Interviewer: The target is phloem sap 13 kDa protein 1, from Petrosaviidae: MGSFFSSLVTPPPAGDDPNSAVVAAHSKATYDQQWEAAKSSGKLLVIDFSASWCGPCRFIEPAFKEMASRFTDVVFVKIDVDELADVAKTWKVEAMPTFVLAKGGKEVSRVVGAKKDELERKISMYISS

The starting antibody Fv, numbered sequentially along each chain, is: VH: QVQLQESGPGLVKPSETLSLTCTVSGFSVDQNEYHWVRQAPGKGLEWLGVIYYGGSTPYNTPFTSRLTISVDTSKNQFSLKLSSVTAADTAVYYCARISVINESHWGQGTLVTVSS VL: EIVLTQSPDFQSVTPKEKVTITCRASQSIKKLLHWYQQKPDQSPKLLIKHASTLESGIPSRFSGSGSGTDFTLTINSLEAEDAATYYCQQKHSMPWTFGQGTKLEIK

Structure prediction before any mutation:
Amino acid sequence: MGSFFSSLVTPPPAGDDPNSAVVAAHSKATYDQQWEAAKSSGKLLVIDFSASWCGPCRFIEPAFKEMASRFTDVVFVKIDVDELADVAKTWKVEAMPTFVLAKGGKEVSRVVGAKKDELERKISMYISS
Amino acid sequence: QVQLQESGPGLVKPSETLSLTCTVSGFSVDQNEYHWVRQAPGKGLEWLGVIYYGGSTPYNTPFTSRLTISVDTSKNQFSLKLSSVTAADTAVYYCARISVINESHWGQGTLVTVSS
Amino acid sequence: EIVLTQSPDFQSVTPKEKVTITCRASQSIKKLLHWYQQKPDQSPKLLIKHASTLESGIPSRFSGSGSGTDFTLTINSLEAEDAATYYCQQKHSMPWTFGQGTKLEIK
């Protein structure tokens, strides 16, 4: 279980859902942990690059959470580009939202924009490959 | 290599619509946020609004009834229309790709004067 | 709407001196404050992002600090080409807002 802010007796931060299967990575260390775990297990990793001020990001968020609850063999990570700008730069993220799909330590696809049907199709495609 | 260039009339009559276009080169207009910012002569910067891919266009509060920002992907351009202009709308208008992840890119600015 | 108040509005400065410009936000914006430089008749140029991260290609004499409501831009040995107007900007909450600007002139 990754290190969240869940051990503090405070209200959850805006935008975080403690009951979601999506891992909100608020630090490089949490991101690295999720990356390595997915790489070593061979599971598909889906990284949602978003920002709190991004309207399309908020629009697709319920669908992303629903996918995470249904695709239980897929690792879903959310990164706020204002918190982890260096990670976003490494992945050459240029629009929000951007979803990066990675398997075996390598990017296999990406979806640019709040395109929930395309995202689901690509997740389904790369689970079996 | 990303370049943004504003174009449009430099003179607009009061009560008419100010219309500007920003041509983007070196980067696709349909994959990012693009902003309009203006600066009245001798004054500070004022953010007007942004357009995201997919058409969401949040505007600064004073402009919500007068401002339209749109994109034309076939020409790799995005545009500003500001209706019912007055002399208070006289400013240098900048189009920009404002990024805190990657480098920001600004146009040169174009002066639009609102005068009879 | 988040109001950003810069201080001072204007400062006449001597080359090689240390210059400090402040920006105060009307509510907490965490570290989501950015600094721009604008020379006469030029477009704004991003200097500092996220309060303290220097943009690529910006000289190391520029630095930023702060969090919450109080932020500082520092120039640690002013060069003549640093004469410009400096703006802070917040991207914490829409609408994005700029400070009113701080103009630096060389004595």

Designer: All structures and binding changes here are computational predictions, not experimental observations.

Interviewer: Heavy-chain Tyr52 rests against target Trp53 and Pro56. What does Tyr52Lys do?

Designer: Predicted affinity is lower than for the starting design. The lysine cannot be placed reliably, but it probably lacks the broad face those target rings need.

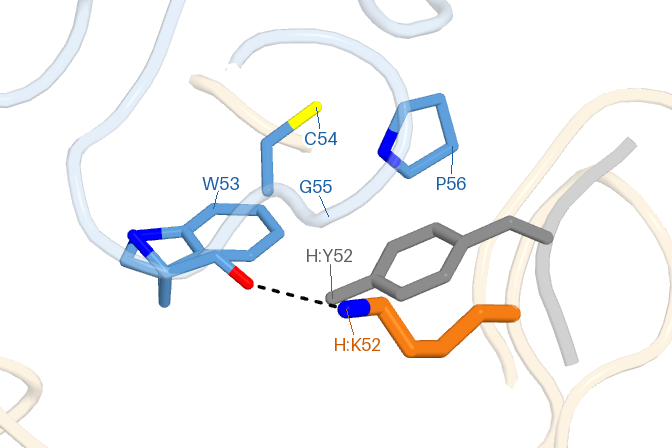
Heavy-chain Tyr52Lys, with the old side chain gray, the new one orange, and target Trp53, Cys54, Gly55 and Pro56 blue. Only one of the repeated predictions is pictured each time, with dashes for its possible hydrogen bonds; a bond that most other predictions lack is treated as absent in the text.

Interviewer: Heavy-chain Ser56 also touches target Pro56. What about Ser56Lys?

Designer: It underperforms in silico. Its geometry is uncertain, though a charge may be unwelcome beside the nonpolar proline.

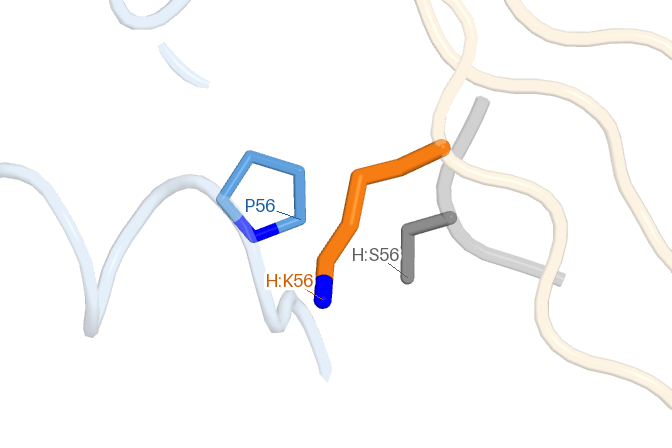
Heavy-chain Ser56Lys beside target Pro56.

Interviewer: And heavy-chain Arg97Asn, where the arginine only grazes target Glu94?

Designer: The modelled interaction gets much weaker, and no dependable structure emerges. So faint a contact hardly explains the loss; the arginine may supply favorable charge or support its loop.

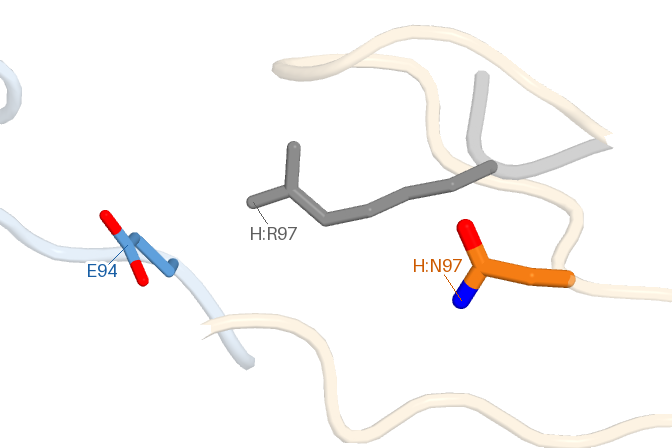
Heavy-chain Arg97Asn near target Glu94.

Interviewer: Back at the serine against target Pro56, how does heavy-chain Ser56Phe fare?

Designer: It is predicted to stabilize the complex, making this the best design so far. Phenylalanine also meets target Pro56, and its ring probably covers the proline better than serine or lysine can.

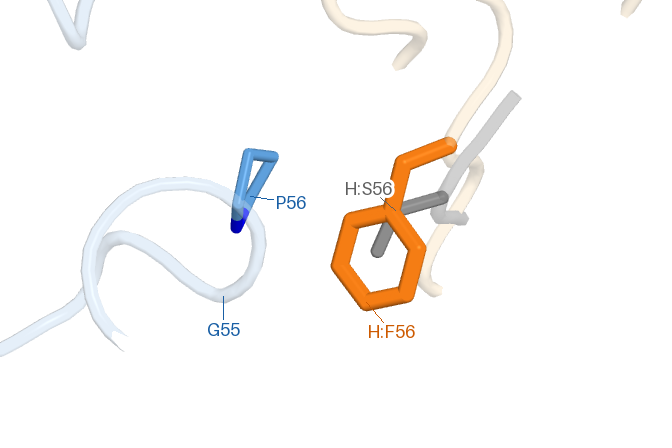
Heavy-chain Ser56Phe with target Gly55 and Pro56.

Interviewer: Light-chain Trp96 lies against target Trp53. What happens on adding Trp96Lys?

Designer: Predicted affinity is far lower. The new arrangement is unresolved, but losing contact between large aromatic side chains is a plausible cause.

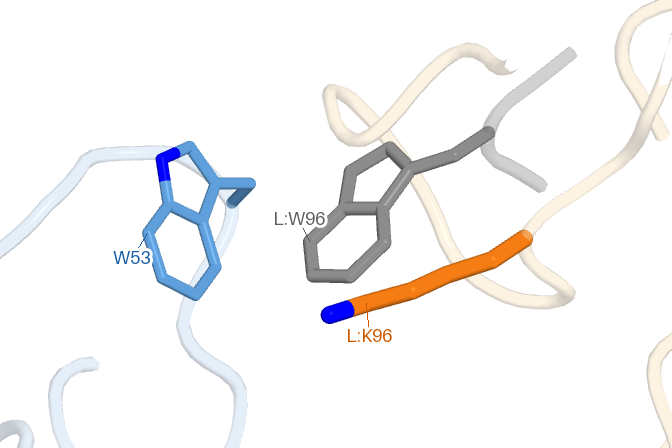
Light-chain Trp96Lys beside target Trp53.

Interviewer: Heavy-chain Pro58 has no consistent contact with the target. What does Pro58Glu do?

Designer: It strongly outperforms the best design so far in silico and is carried forward. The glutamate hydrogen-bonds to the backbone of target Gly55 and forms a salt bridge with target Arg58, which likely explains the gain. Elsewhere, heavy-chain Glu33 meets target Met96 and heavy-chain Ile101 meets target Val93, while heavy-chain Arg97 loses a salt bridge to target Glu94.

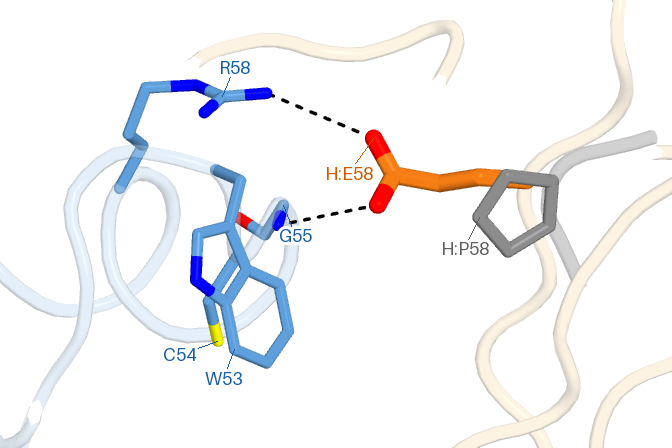
Heavy-chain Pro58Glu with target Trp53, Cys54, Gly55 and Arg58.

Interviewer: Heavy-chain Tyr52 now touches target Trp53, Cys54 and Pro56. What about Tyr52Phe?

Designer: Predicted affinity is essentially unchanged, so tyrosine stays. Phenylalanine keeps those contacts. Given the lysine result, the ring seems to matter more than the hydroxyl.

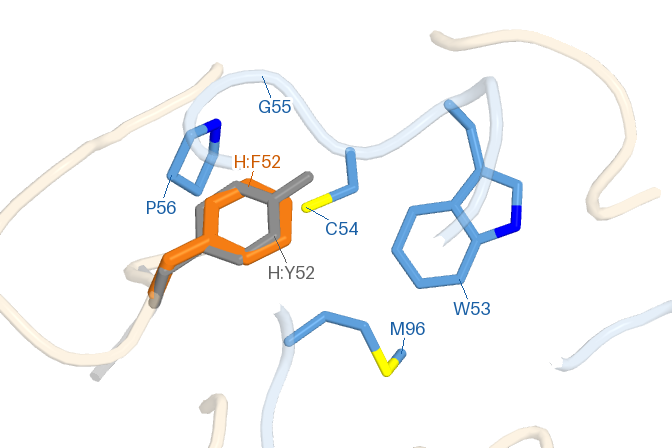
Heavy-chain Tyr52Phe with target Trp53, Cys54, Pro56 and Met96.

Interviewer: Heavy-chain Asn32 brushes target Glu94 and Ala95. How does Asn32Tyr compare?

Designer: It performs about equally in silico and is not kept. Tyrosine settles against target Glu94, but heavy-chain Ile101 leaves target Val93, perhaps cancelling any benefit.

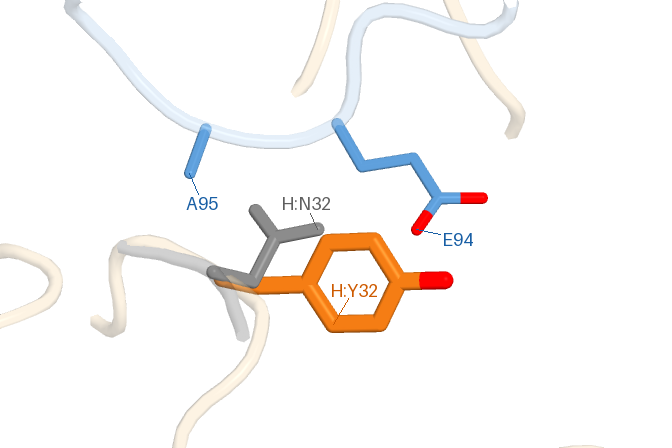
Heavy-chain Asn32Tyr near target Glu94 and Ala95, with the old binder overlaid on the new pose.

Interviewer: Light-chain Leu32 sits against target Asp82. What comes of Leu32Phe?

Designer: The modelled interaction holds steady, and leucine stays. The ring touches the same aspartate, which probably has little use for extra nonpolar surface.

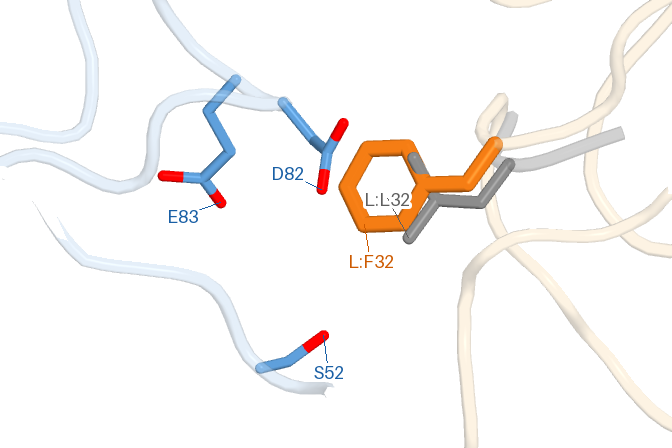
Light-chain Leu32Phe with target Ser52, Asp82 and Glu83.

Interviewer: And heavy-chain Tyr53Lys, where the tyrosine contacts target Val112?

Designer: It is predicted to be tolerated, without a gain to carry forward. Lysine still reaches target Val112, despite the nearby positive charge of target Lys115, suggesting that the aromatic ring is dispensable.

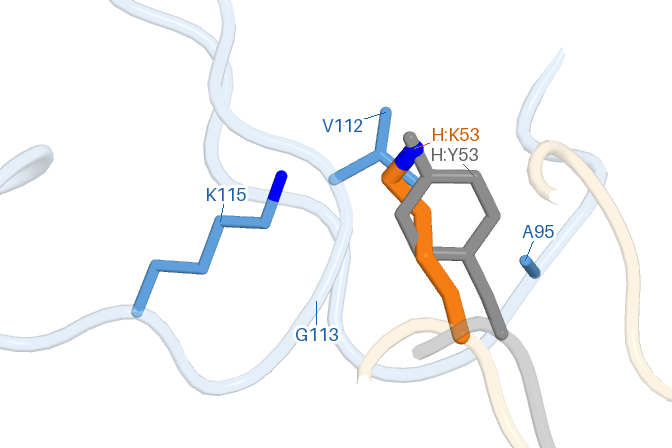
Heavy-chain Tyr53Lys with target Ala95, Val112, Gly113 and Lys115.

Interviewer: Heavy-chain Glu58 engages target Gly55 and Arg58. What does Glu58Phe do?

Designer: It is predicted to destabilize the complex. The ring finds target Phe5 instead, which apparently cannot make up for the lost hydrogen bond and salt bridge.

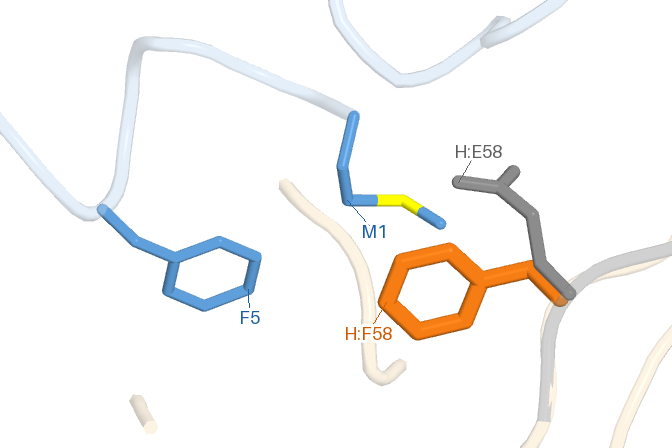
Heavy-chain Glu58Phe with target Met1 and Phe5, the old binder overlaid on the new pose.

Interviewer: Returning to the tyrosine against target Val112, what about heavy-chain Tyr53Pro?

Designer: Predicted affinity is higher, and this becomes the best design so far. Proline touches target Ala95 and Val112, and heavy-chain Gln31 also reaches that valine. The compact, rigid residue may shape the loop for a closer fit. The gain comes despite some lost contacts, including the salt bridge from heavy-chain Glu58 to target Arg58.

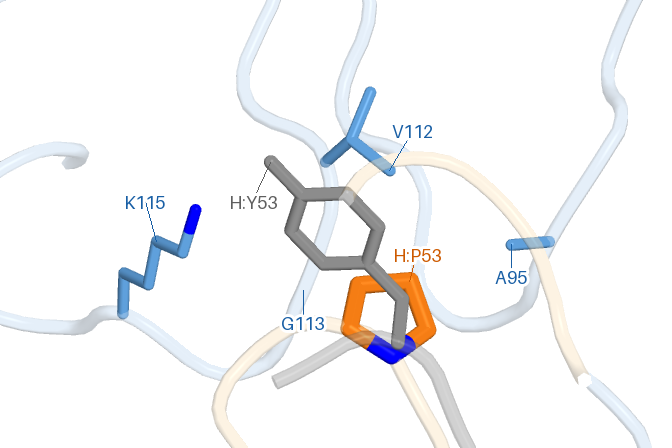
Heavy-chain Tyr53Pro with target Ala95, Val112, Gly113 and Lys115.

Interviewer: Heavy-chain Glu33 lies against target Ala95 and hydrogen-bonds to the backbone of target Met96. How does Glu33Thr fare?

Designer: The modelled interaction gets weaker. Threonine only skims those residues and is probably too short to make the bond. Heavy-chain Val100 gains contacts, but its neighbor Ile101 loses some, and heavy-chain Asn102 loses its hydrogen bond to the backbone of target Val93.

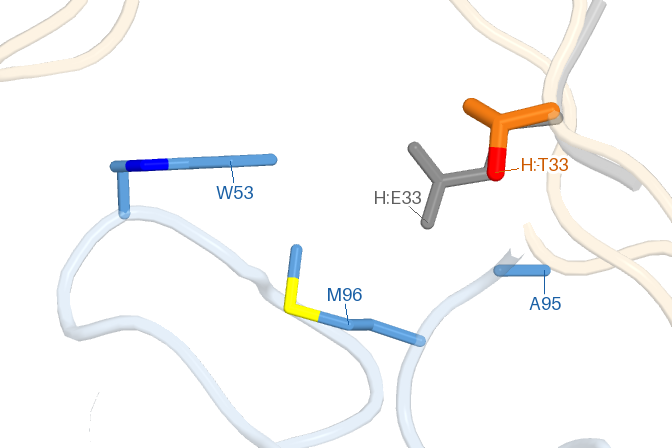
Heavy-chain Glu33Thr with target Trp53, Ala95 and Met96.

Interviewer: Light-chain Met94 touches target Trp53. What happens with Met94Tyr?

Designer: That design underperforms in silico. Tyrosine keeps the contact, but heavy-chain Ile101 loses target Met96, and heavy-chain Asn102 loses its bond to target Val93. Flexible methionine may fit here with less disturbance than a stiff ring.

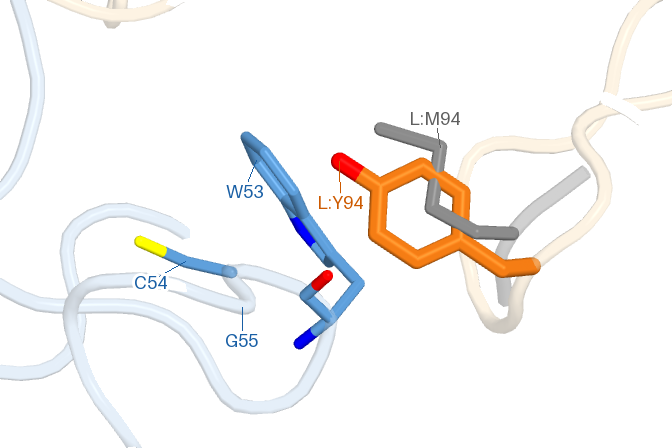
Light-chain Met94Tyr with target Trp53, Cys54 and Gly55.

Interviewer: What about heavy-chain Glu33Tyr, replacing the glutamate at target Ala95 and Met96?

Designer: It is predicted to be severely damaging. Tyrosine contacts target Trp53, Ala95 and Met96 but lacks the backbone hydrogen bond, and heavy-chain Glu58 and Asn102 lose theirs too. As with threonine, the missing bond probably matters, and the added bulk may displace other residues.

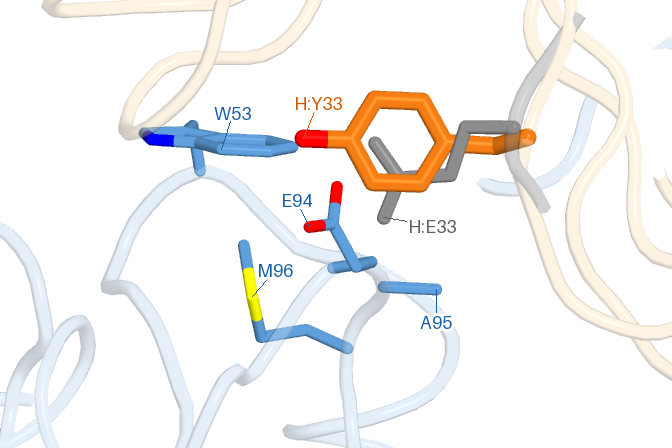
Heavy-chain Glu33Tyr with target Trp53, Glu94, Ala95 and Met96, the old binder overlaid on the new pose.

Interviewer: Light-chain His92 makes only glancing contact with target Ser52 and Trp53. And His92Val?

Designer: Predicted affinity is about level, so histidine stays. The valine's backbone hydrogen-bonds to target Ser52, and heavy-chain Glu58 regains its salt bridge. The contacts do not explain the lack of benefit.

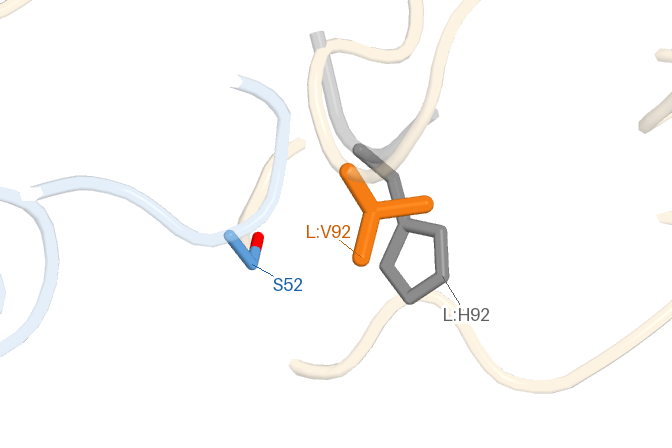
Light-chain His92Val beside target Ser52.

Interviewer: What does light-chain Leu32Trp do, at the leucine against target Asp82?

Designer: It is predicted to be neutral and is not kept. Tryptophan spans target Asp82 and Glu83, and the heavy-chain Glu58 salt bridge returns here too. As with phenylalanine, a ring seems to add little on this acidic patch.

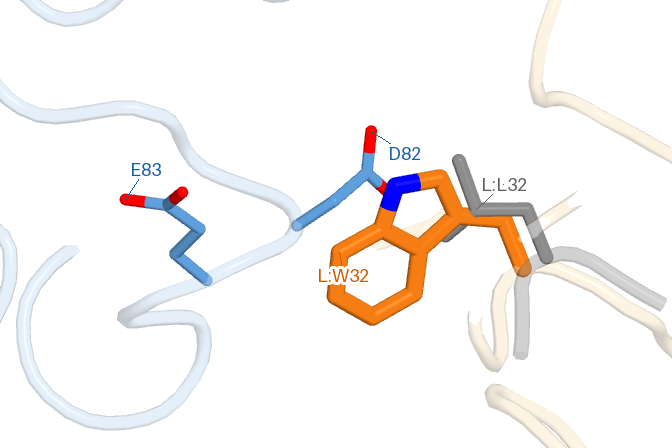
Light-chain Leu32Trp with target Asp82 and Glu83.

Interviewer: Which design ranks best overall?

Designer: The one combining heavy-chain Tyr53Pro, Ser56Phe and Pro58Glu. Its predicted affinity is far higher than the starting design's, and its interface is modelled with confidence. Its sequence is: VH: QVQLQESGPGLVKPSETLSLTCTVSGFSVDQNEYHWVRQAPGKGLEWLGVIYPGGFTEYNTPFTSRLTISVDTSKNQFSLKLSSVTAADTAVYYCARISVINESHWGQGTLVTVSS VL: EIVLTQSPDFQSVTPKEKVTITCRASQSIKKLLHWYQQKPDQSPKLLIKHASTLESGIPSRFSGSGSGTDFTLTINSLEAEDAATYYCQQKHSMPWTFGQGTKLEIK

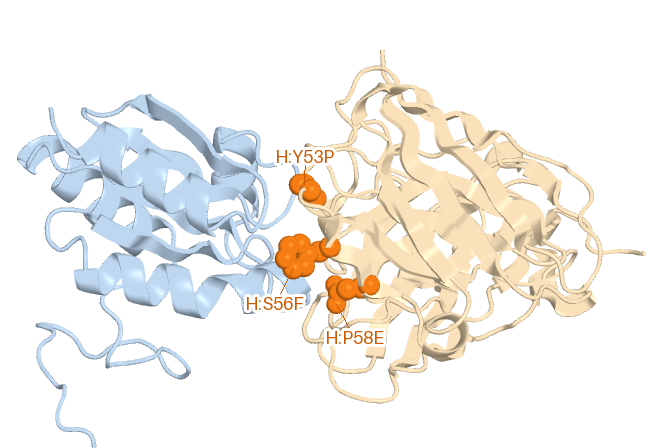
The final complex, with the target pale blue, the binder pale orange and side chains that differ from the start as orange spheres.

Interviewer: What does this target want from a binder?

Designer: The predictions favor nonpolar cover over target Trp53 and Pro56: aromatic rings at heavy-chain 52 and 56 and light-chain 96, with methionine preferred to tyrosine at light-chain 94. Proline suits heavy-chain 53, against target Ala95 and Val112.

They also favor glutamates at heavy-chain 33 and 58, reaching the target backbone at Met96 and Gly55, and arginine at heavy-chain 97, which pairs with target Glu94 in the final model. In that model, heavy-chain Ile101 nestles among target Val81, Ala88, Lys89, Val93 and Met96, while heavy-chain Asn102 and light-chain His50 hydrogen-bond to target Val93 and Asp82, respectively, though no mutation tests these directly.

The predictions argue against lysine at heavy-chain 52 or 56 or light-chain 96, against shortening heavy-chain Glu33 or Arg97, and against trading either glutamate for a ring. Extra bulk at position 32 of either chain brings no computed advantage.